Researcher: The target is a Nudix hydrolase domain-containing protein from Bacillales: MTVNTAYFGAAGVCVNDEGKLLMVLQGTKEEHKKWSVPSGGKENGETFEECCIREFKEETGFDAKIIKRLFVKKEELEGIGRIEVHYFLVRIIGGTKTIQDPDELIYEIDWKDYEQLQTLDLSFPEDRSVLCEYINLYTTTRKKAVIHE

The starting minibinder is: EIKRFVLRYEKGRVVALKYDEDDPDIILEEHTMKFSRTDDGGLRAEATSDGRTESYSVERYERDGRAFLRATSPDGEEAELEIVFR

A model of the two together, with the target as the first chain:
């Protein structure tokens, strides 16, 4: 009988009115720090949405509202296990920018524009093209939504 | 004596953690792990702590419905890591 080991996590994608993506600079003390969207591992008994909101709050201090799931990233760590991370489009509904990371892995919180994202050193380089696509798409959709509000 | 670790996934990293026997909130050792395949299909791990990297041969096995890795150094020292992805 084969034991199926899997990691489940969630990430929050938040683009502001200026078309900038909320990102965190992360890494251990000895490593070169790299940028990612706020994310973390799912705990027992929480949904992927709840995980996203909790990790977003822990890493940025902001309260997030889930708008929709954007995509699910899956990776096989051959011989070890499987990784599944759900990426959600989120909106900030409160809170104050604050690093509250008990693991001391988060060093900076910043808003990055499309041009910066092209060259940023990313923790997950495979996310670059998809995140760039969503910045452009979200900005267009946001302009339409503001007109109708 | 064989060291026993828990292997977890954390913020894009695979980490091997050794907890204190009396207090599970205390981490005694933490190693960042990277895995690869050798030419013969075997599993290899590189463990990094305090800027030092060491390479191990790795064998996966299962016991009582739980998954483990046995890491063996070039000197023959062994460690057991339970795979606890959460």

Modeller: All structures, and every gain or loss in binding, are computed rather than measured.

Researcher: Tell me if Leu69Tyr with Phe85Ala in the binder compromises predicted binding.

Modeller: Yes, severely. Both original residues touch target Ile80, and Phe85 also covers target Ala6, Tyr7, Leu77 and Gly81. The variant cannot be placed reliably, so lost hydrophobic packing is only an inference.

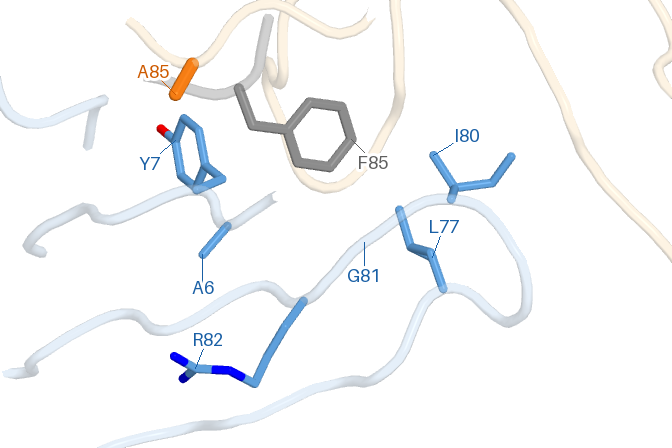
Phe85Ala overlaid on the earlier pose near target Tyr7 and Ile80, with the old side chain gray, the new orange and target residues blue. In every panel, a dashed line is a polar contact in that particular model; some don't hold up in repeat predictions, and the text doesn't count them.

Researcher: Is Glu62Leu with Arg86Gln predicted to strengthen or weaken binding?

Modeller: Predicted to weaken it. Leucine still touches target Val3 but cannot replace glutamate's hydrogen bond to that backbone. Position 86 only grazes the target either way.

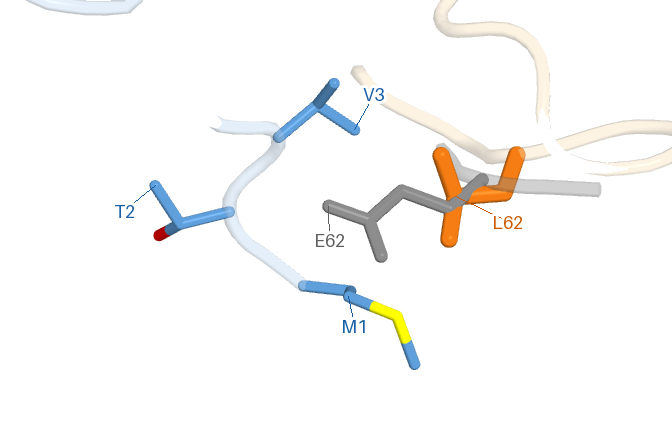
Glu62Leu beside target Met1, Thr2 and Val3.

Researcher: If we make Glu10Arg and Phe85Leu, do we lose predicted affinity?

Modeller: No, we gain it, and this becomes the template for the next step. Loop residue 85 trades target Leu77 and Gly81 for Thr5, keeping Ala6, Tyr7 and Ile80, while binder Leu43 reaches target Gly79. Leucine may fit better, though Arg10 could contribute despite making no lasting contact.

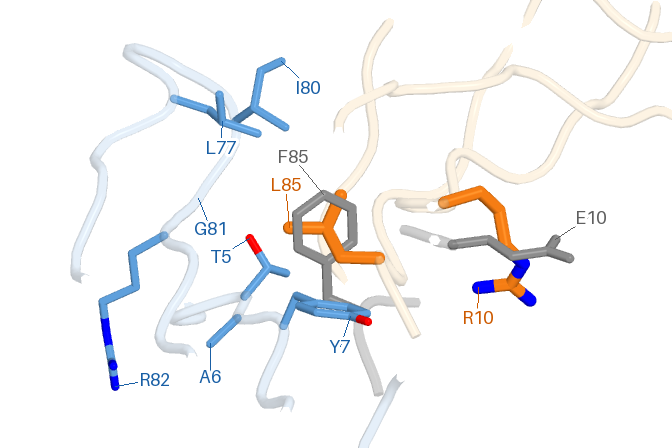
Phe85Leu and Glu10Arg, with target Thr5, Tyr7 and Ile80.

Researcher: Is Lys11Arg with Leu85Phe tolerated without loss of modelled affinity?

Modeller: No, modelled affinity drops. Arg11 keeps the salt bridge to target Glu59, and Phe85 resumes its old contacts, leaving target Thr5. Binder Arg37 stops packing against target Glu78, so the bulkier pair may shift the fit.

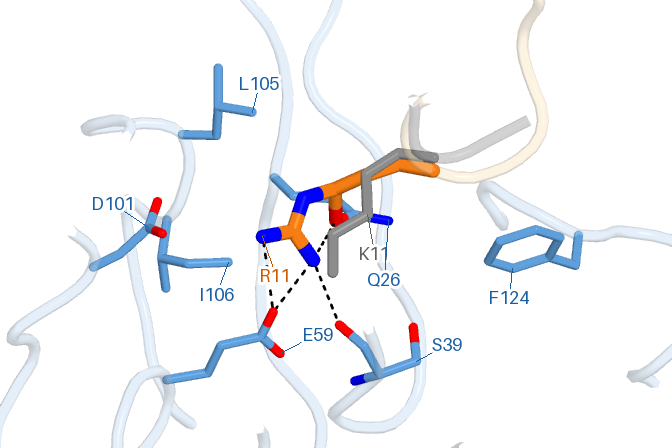
Lys11Arg near target Gln26, Ser39 and Glu59.

Researcher: Tell me whether Arg60Leu with Leu85Tyr gains or loses computed affinity.

Modeller: It is computed to lose a great deal, with no dependable pose. Leucine cannot make Arg60's hydrogen bond to the target Val3 backbone, and tyrosine may crowd the patch Leu85 occupies.

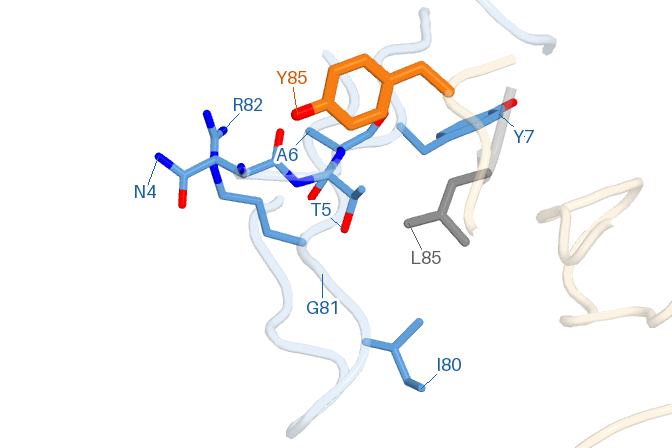
Leu85Tyr overlaid on the earlier pose near target Tyr7 and Ile80.

Researcher: Would Ser49Arg with Arg86Asn make the binder better?

Modeller: Probably, yes, and both join the template. Where Arg86 only brushes the surface, Asn86 rests on target Tyr7 and hydrogen-bonds to the target backbone at Phe8 and Lys42. A short amide seems to suit that spot, though Arg49, without steady contact, is not tested separately.

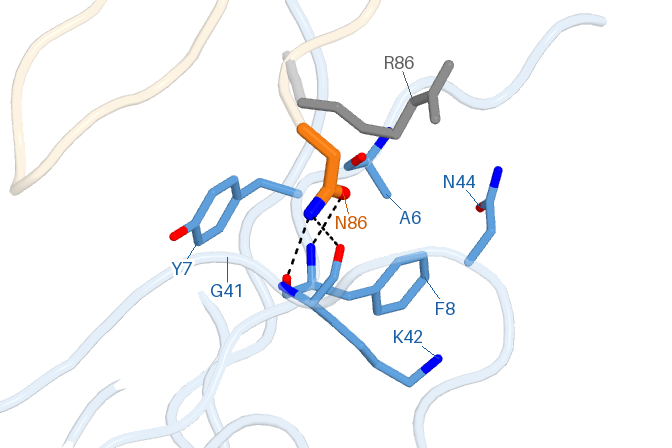
Arg86Asn beside target Tyr7, Phe8 and Lys42.

Researcher: Tell me if Arg37Ile with Glu62Arg compromises predicted binding.

Modeller: Yes, badly. Ile37 touches target Glu78 but forfeits the salt bridge, and Arg62 loses glutamate's hold on target Met1, Thr2 and Val3. Binder Leu43 and Arg60 also lose contacts. Both original charges probably matter.

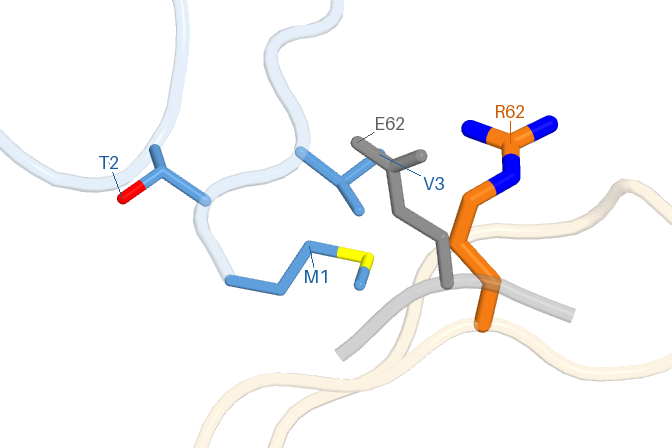
Glu62Arg with target Met1, Thr2 and Val3.

Researcher: Is Tyr9Ile with Asn86Tyr predicted to strengthen or weaken binding?

Modeller: Predicted to weaken it greatly, leaving no trustworthy pose. In the template, Tyr9 lies against target Tyr7, Leu77 and Ile83. Losing that ring, Asn86's hydrogen bonds or both could be responsible.

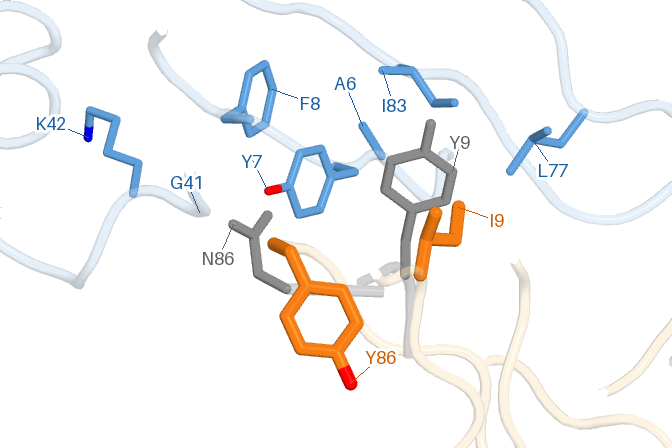
Asn86Tyr and Tyr9Ile overlaid on the earlier pose near target Tyr7, Phe8 and Ile83.

Researcher: If we make Glu62Met and Arg66Ile, do we lose predicted affinity?

Modeller: Yes, it falls sharply. Met62 touches target Val3 without glutamate's hydrogen bonds, and position 66 loses a marginal contact. Binder Arg60 and Ala67 also leave Val3, suggesting that Glu62 secures the target's N-terminus.

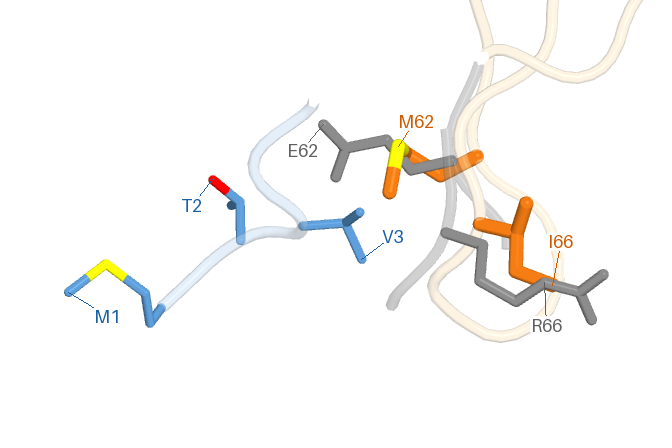
Glu62Met and Arg66Ile with target Met1, Thr2 and Val3.

Researcher: Is Phe35Tyr with Ile83Ala expected to be tolerated?

Modeller: No, much of the expected affinity is lost. Tyr35 still meets target Ile80, but binder Ala83 exchanges packing against target Thr5 and Ile80 for a backbone hydrogen bond to Thr5. Less hydrophobic cover or the added hydroxyl may be the cost.

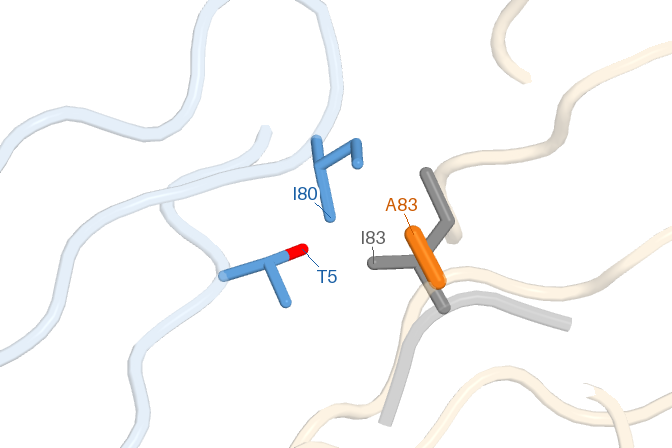
Ile83Ala beside target Thr5 and Ile80.

Researcher: Tell me whether Val15Leu with Glu30Arg gains or loses modelled affinity.

Modeller: It gains modelled affinity, and both enter the template. Binder Arg30 hydrogen-bonds to the backbone of target Asp103, whereas glutamate only skims target Thr28. Binder Arg10 now forms a salt bridge with Asp103, and Lys11 settles against target Leu105 and Ile106. Positive charge plausibly suits this acidic loop. Leu15 has no stable contact, and its share is unknown.

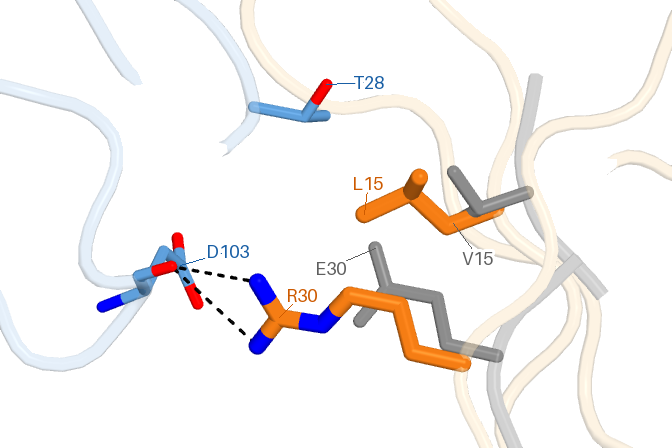
Glu30Arg and Val15Leu, with target Thr28 and Asp103.

Researcher: Would Arg30Ala with Asn86Arg make the binder better?

Modeller: Probably not; it looks worse. Ala30 cannot reach target Asp103, and Arg86 gives up the bonds to target Phe8 and Lys42. Both mutations remove hydrogen bonds to target backbone, so either may be responsible.

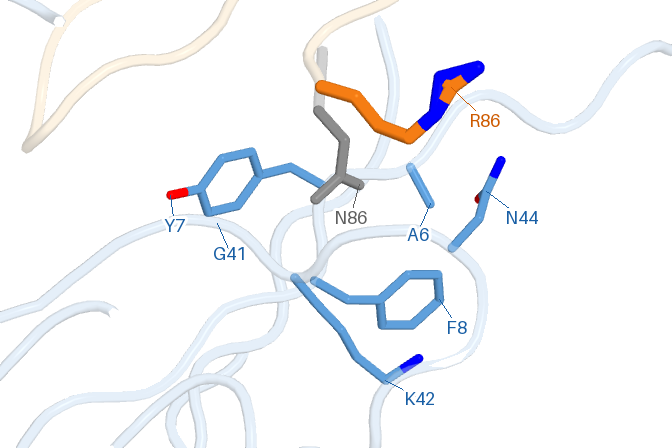
Asn86Arg near target Tyr7, Phe8 and Lys42.

Researcher: Tell me if Ile83Val with Leu85Asn compromises computed binding.

Modeller: Yes, heavily. Both positions keep target Thr5 but lose target Ile80, and Asn85 also leaves target Tyr7. Its new hydrogen bond to the target Ala6 backbone apparently cannot repay the lost nonpolar packing.

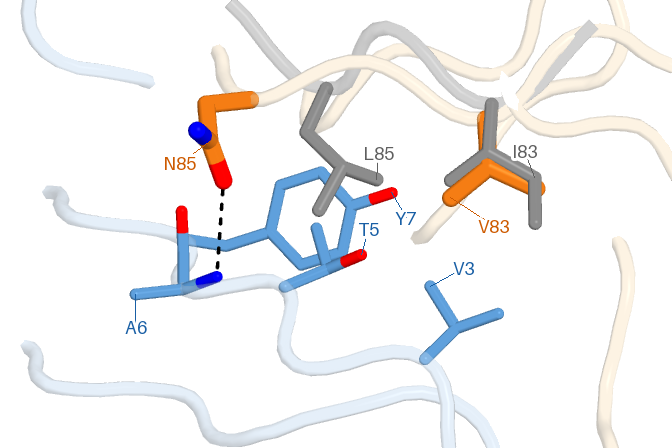
Leu85Asn and Ile83Val near target Thr5, Ala6 and Tyr7, with the old binder overlaid on the new pose.

Researcher: Is Arg10Phe with Asn86Glu predicted to strengthen or weaken binding?

Modeller: Predicted to weaken it by a wide margin. Phe10 swaps the salt bridge with target Asp103 for contact with target Leu105, which binder Lys11 loses. Glu86 lacks asparagine's hydrogen bonds, so polarity alone seems insufficient there.

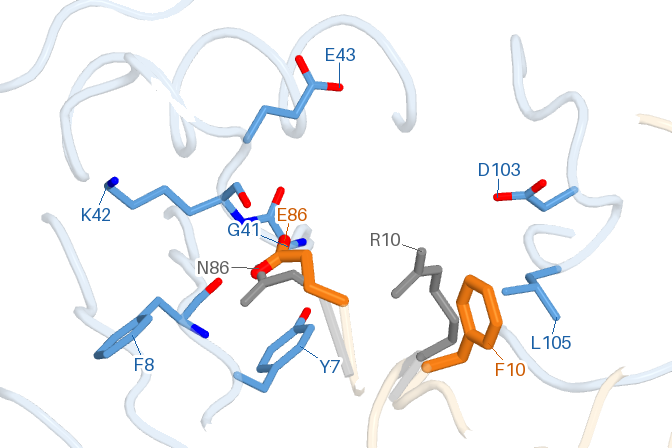
Asn86Glu and Arg10Phe, with target Tyr7, Lys42, Asp103 and Leu105.

Researcher: If we make Leu85Phe and Asn86Arg, do we lose predicted affinity?

Modeller: Yes, it falls. Restoring these starting residues removes the contact with target Thr5 and the bonds to target Phe8 and Lys42, and binder Leu43 leaves target Gly79. This supports Leu85 and Asn86 as a pair without separating them.

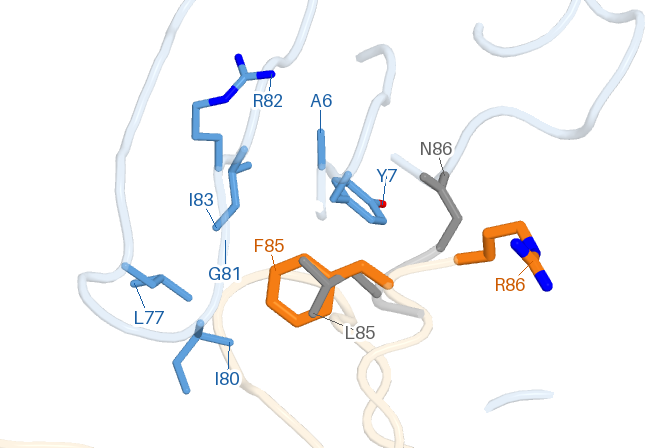
Leu85Phe and Asn86Arg near target Tyr7, Leu77 and Ile80.

Researcher: Is Lys11Glu with Phe35Tyr tolerated without loss of modelled affinity?

Modeller: No, the modelled loss is large. Lys11 hydrogen-bonds to target Ser39 and pairs with target Glu59; glutamate loses both interactions and probably repels Glu59. Tyr35 keeps its contact with target Ile80 but may share the blame.

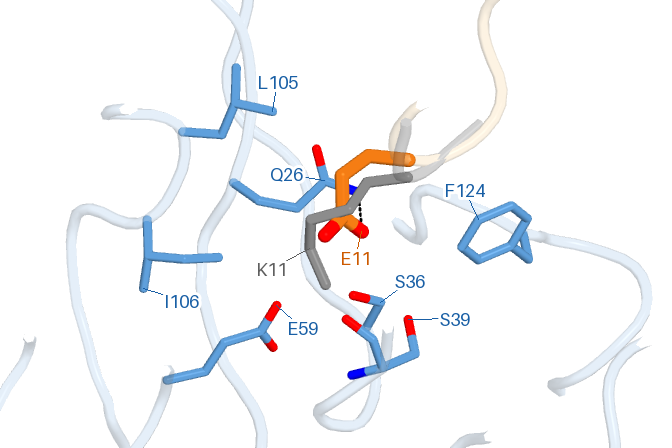
Lys11Glu near target Gln26, Ser39 and Glu59.

Researcher: Tell me whether Lys11Leu with Arg37Lys gains or loses predicted affinity.

Modeller: Predicted affinity falls steeply. Lys37 preserves the salt bridge to target Glu78, but Leu11 cannot pair with target Glu59. Binder Arg10 and Arg30 also release target Asp103, hinting that Lys11 supports a wider polar network.

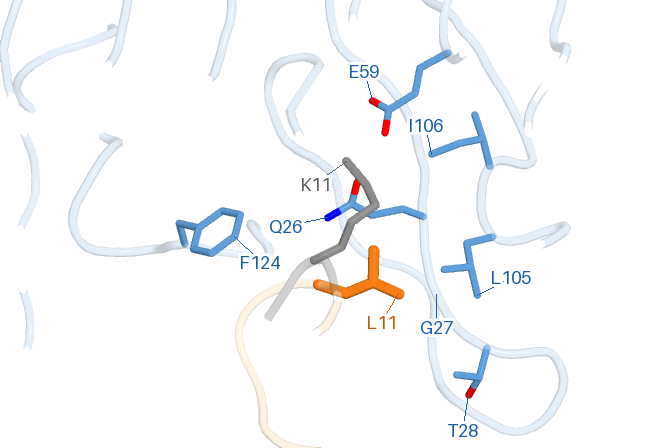
Lys11Leu near target Gln26, Glu59 and Leu105.

Researcher: Would Lys11Ala with Arg60Thr make the binder better?

Modeller: Probably not; it looks worse. Ala11 keeps its backbone hydrogen bond to target Gln26 but loses target Ser39, Glu59, Leu105 and Ile106. Thr60 bonds to the backbone of target Met1 instead of Val3. Retaining that Gln26 bond may explain why the loss is milder than in the Leu11 variant.

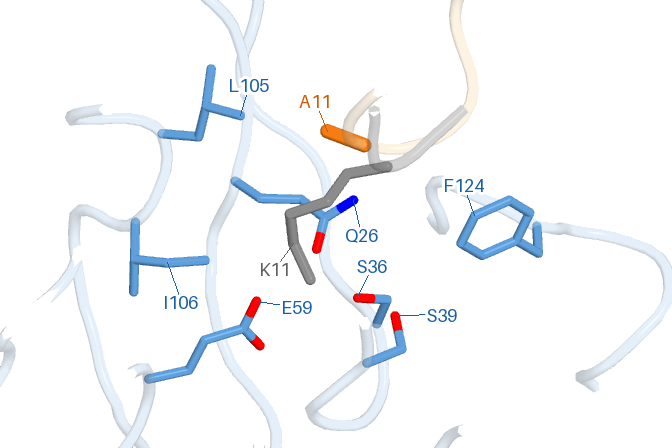
Lys11Ala near target Gln26, Ser39 and Glu59.

Researcher: Tell me if Leu43Thr with Arg66Trp compromises predicted binding.

Modeller: Yes, it does. The shorter Thr43 no longer reaches target Gly79, and Trp66, like arginine, hardly meets target Val3. Binder Arg60 and Glu62 lose their bonds to the Val3 backbone, perhaps through a shifted fit.

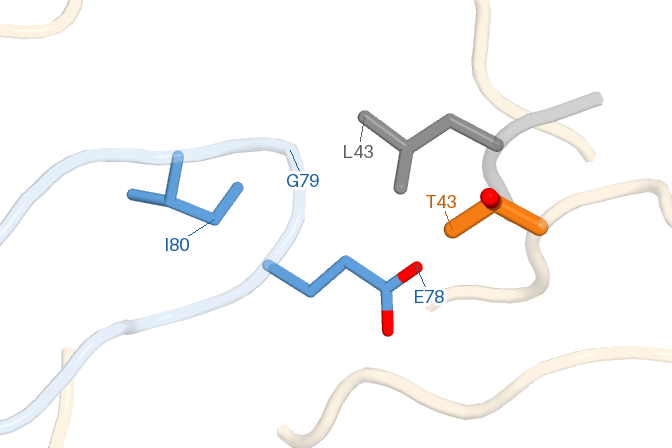
Leu43Thr beside target Glu78, Gly79 and Ile80.

Researcher: Which design comes out best overall?

Modeller: The template carrying Glu10Arg, Val15Leu, Glu30Arg, Ser49Arg, Phe85Leu and Arg86Asn. It is predicted to be far better than the start, with a confidently modelled interface: EIKRFVLRYRKGRVLALKYDEDDPDIILERHTMKFSRTDDGGLRAEATRDGRTESYSVERYERDGRAFLRATSPDGEEAELEIVLN

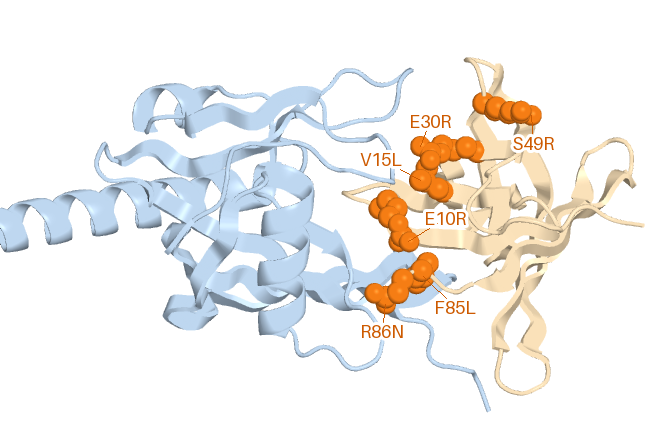
The final complex, with the target pale blue, the binder pale orange and side chains that differ from the start as orange spheres.

Researcher: What does this target want from a binder?

Modeller: The predictions favor hydrophobic cover over target Thr5, Tyr7, Gly79 and Ile80, supplied by binder Tyr9, Phe35, Leu43, Leu69, Ile83 and Leu85. Around it, they favor positive side chains facing acidic sites: Lys11 at target Glu59, Arg10 and Arg30 at target Asp103, and Arg37 at target Glu78. Exposed target backbone suits hydrogen-bonding partners: Arg60 and Glu62 at the target's N-terminus, and Asn86 at target Phe8 and Lys42.

Because the mutations come in pairs, each individual preference is an inference. The predictions argue against replacing binder Lys11, Glu62 or Asn86, shrinking binder Ile83, or making position 85 tiny, polar or aromatic.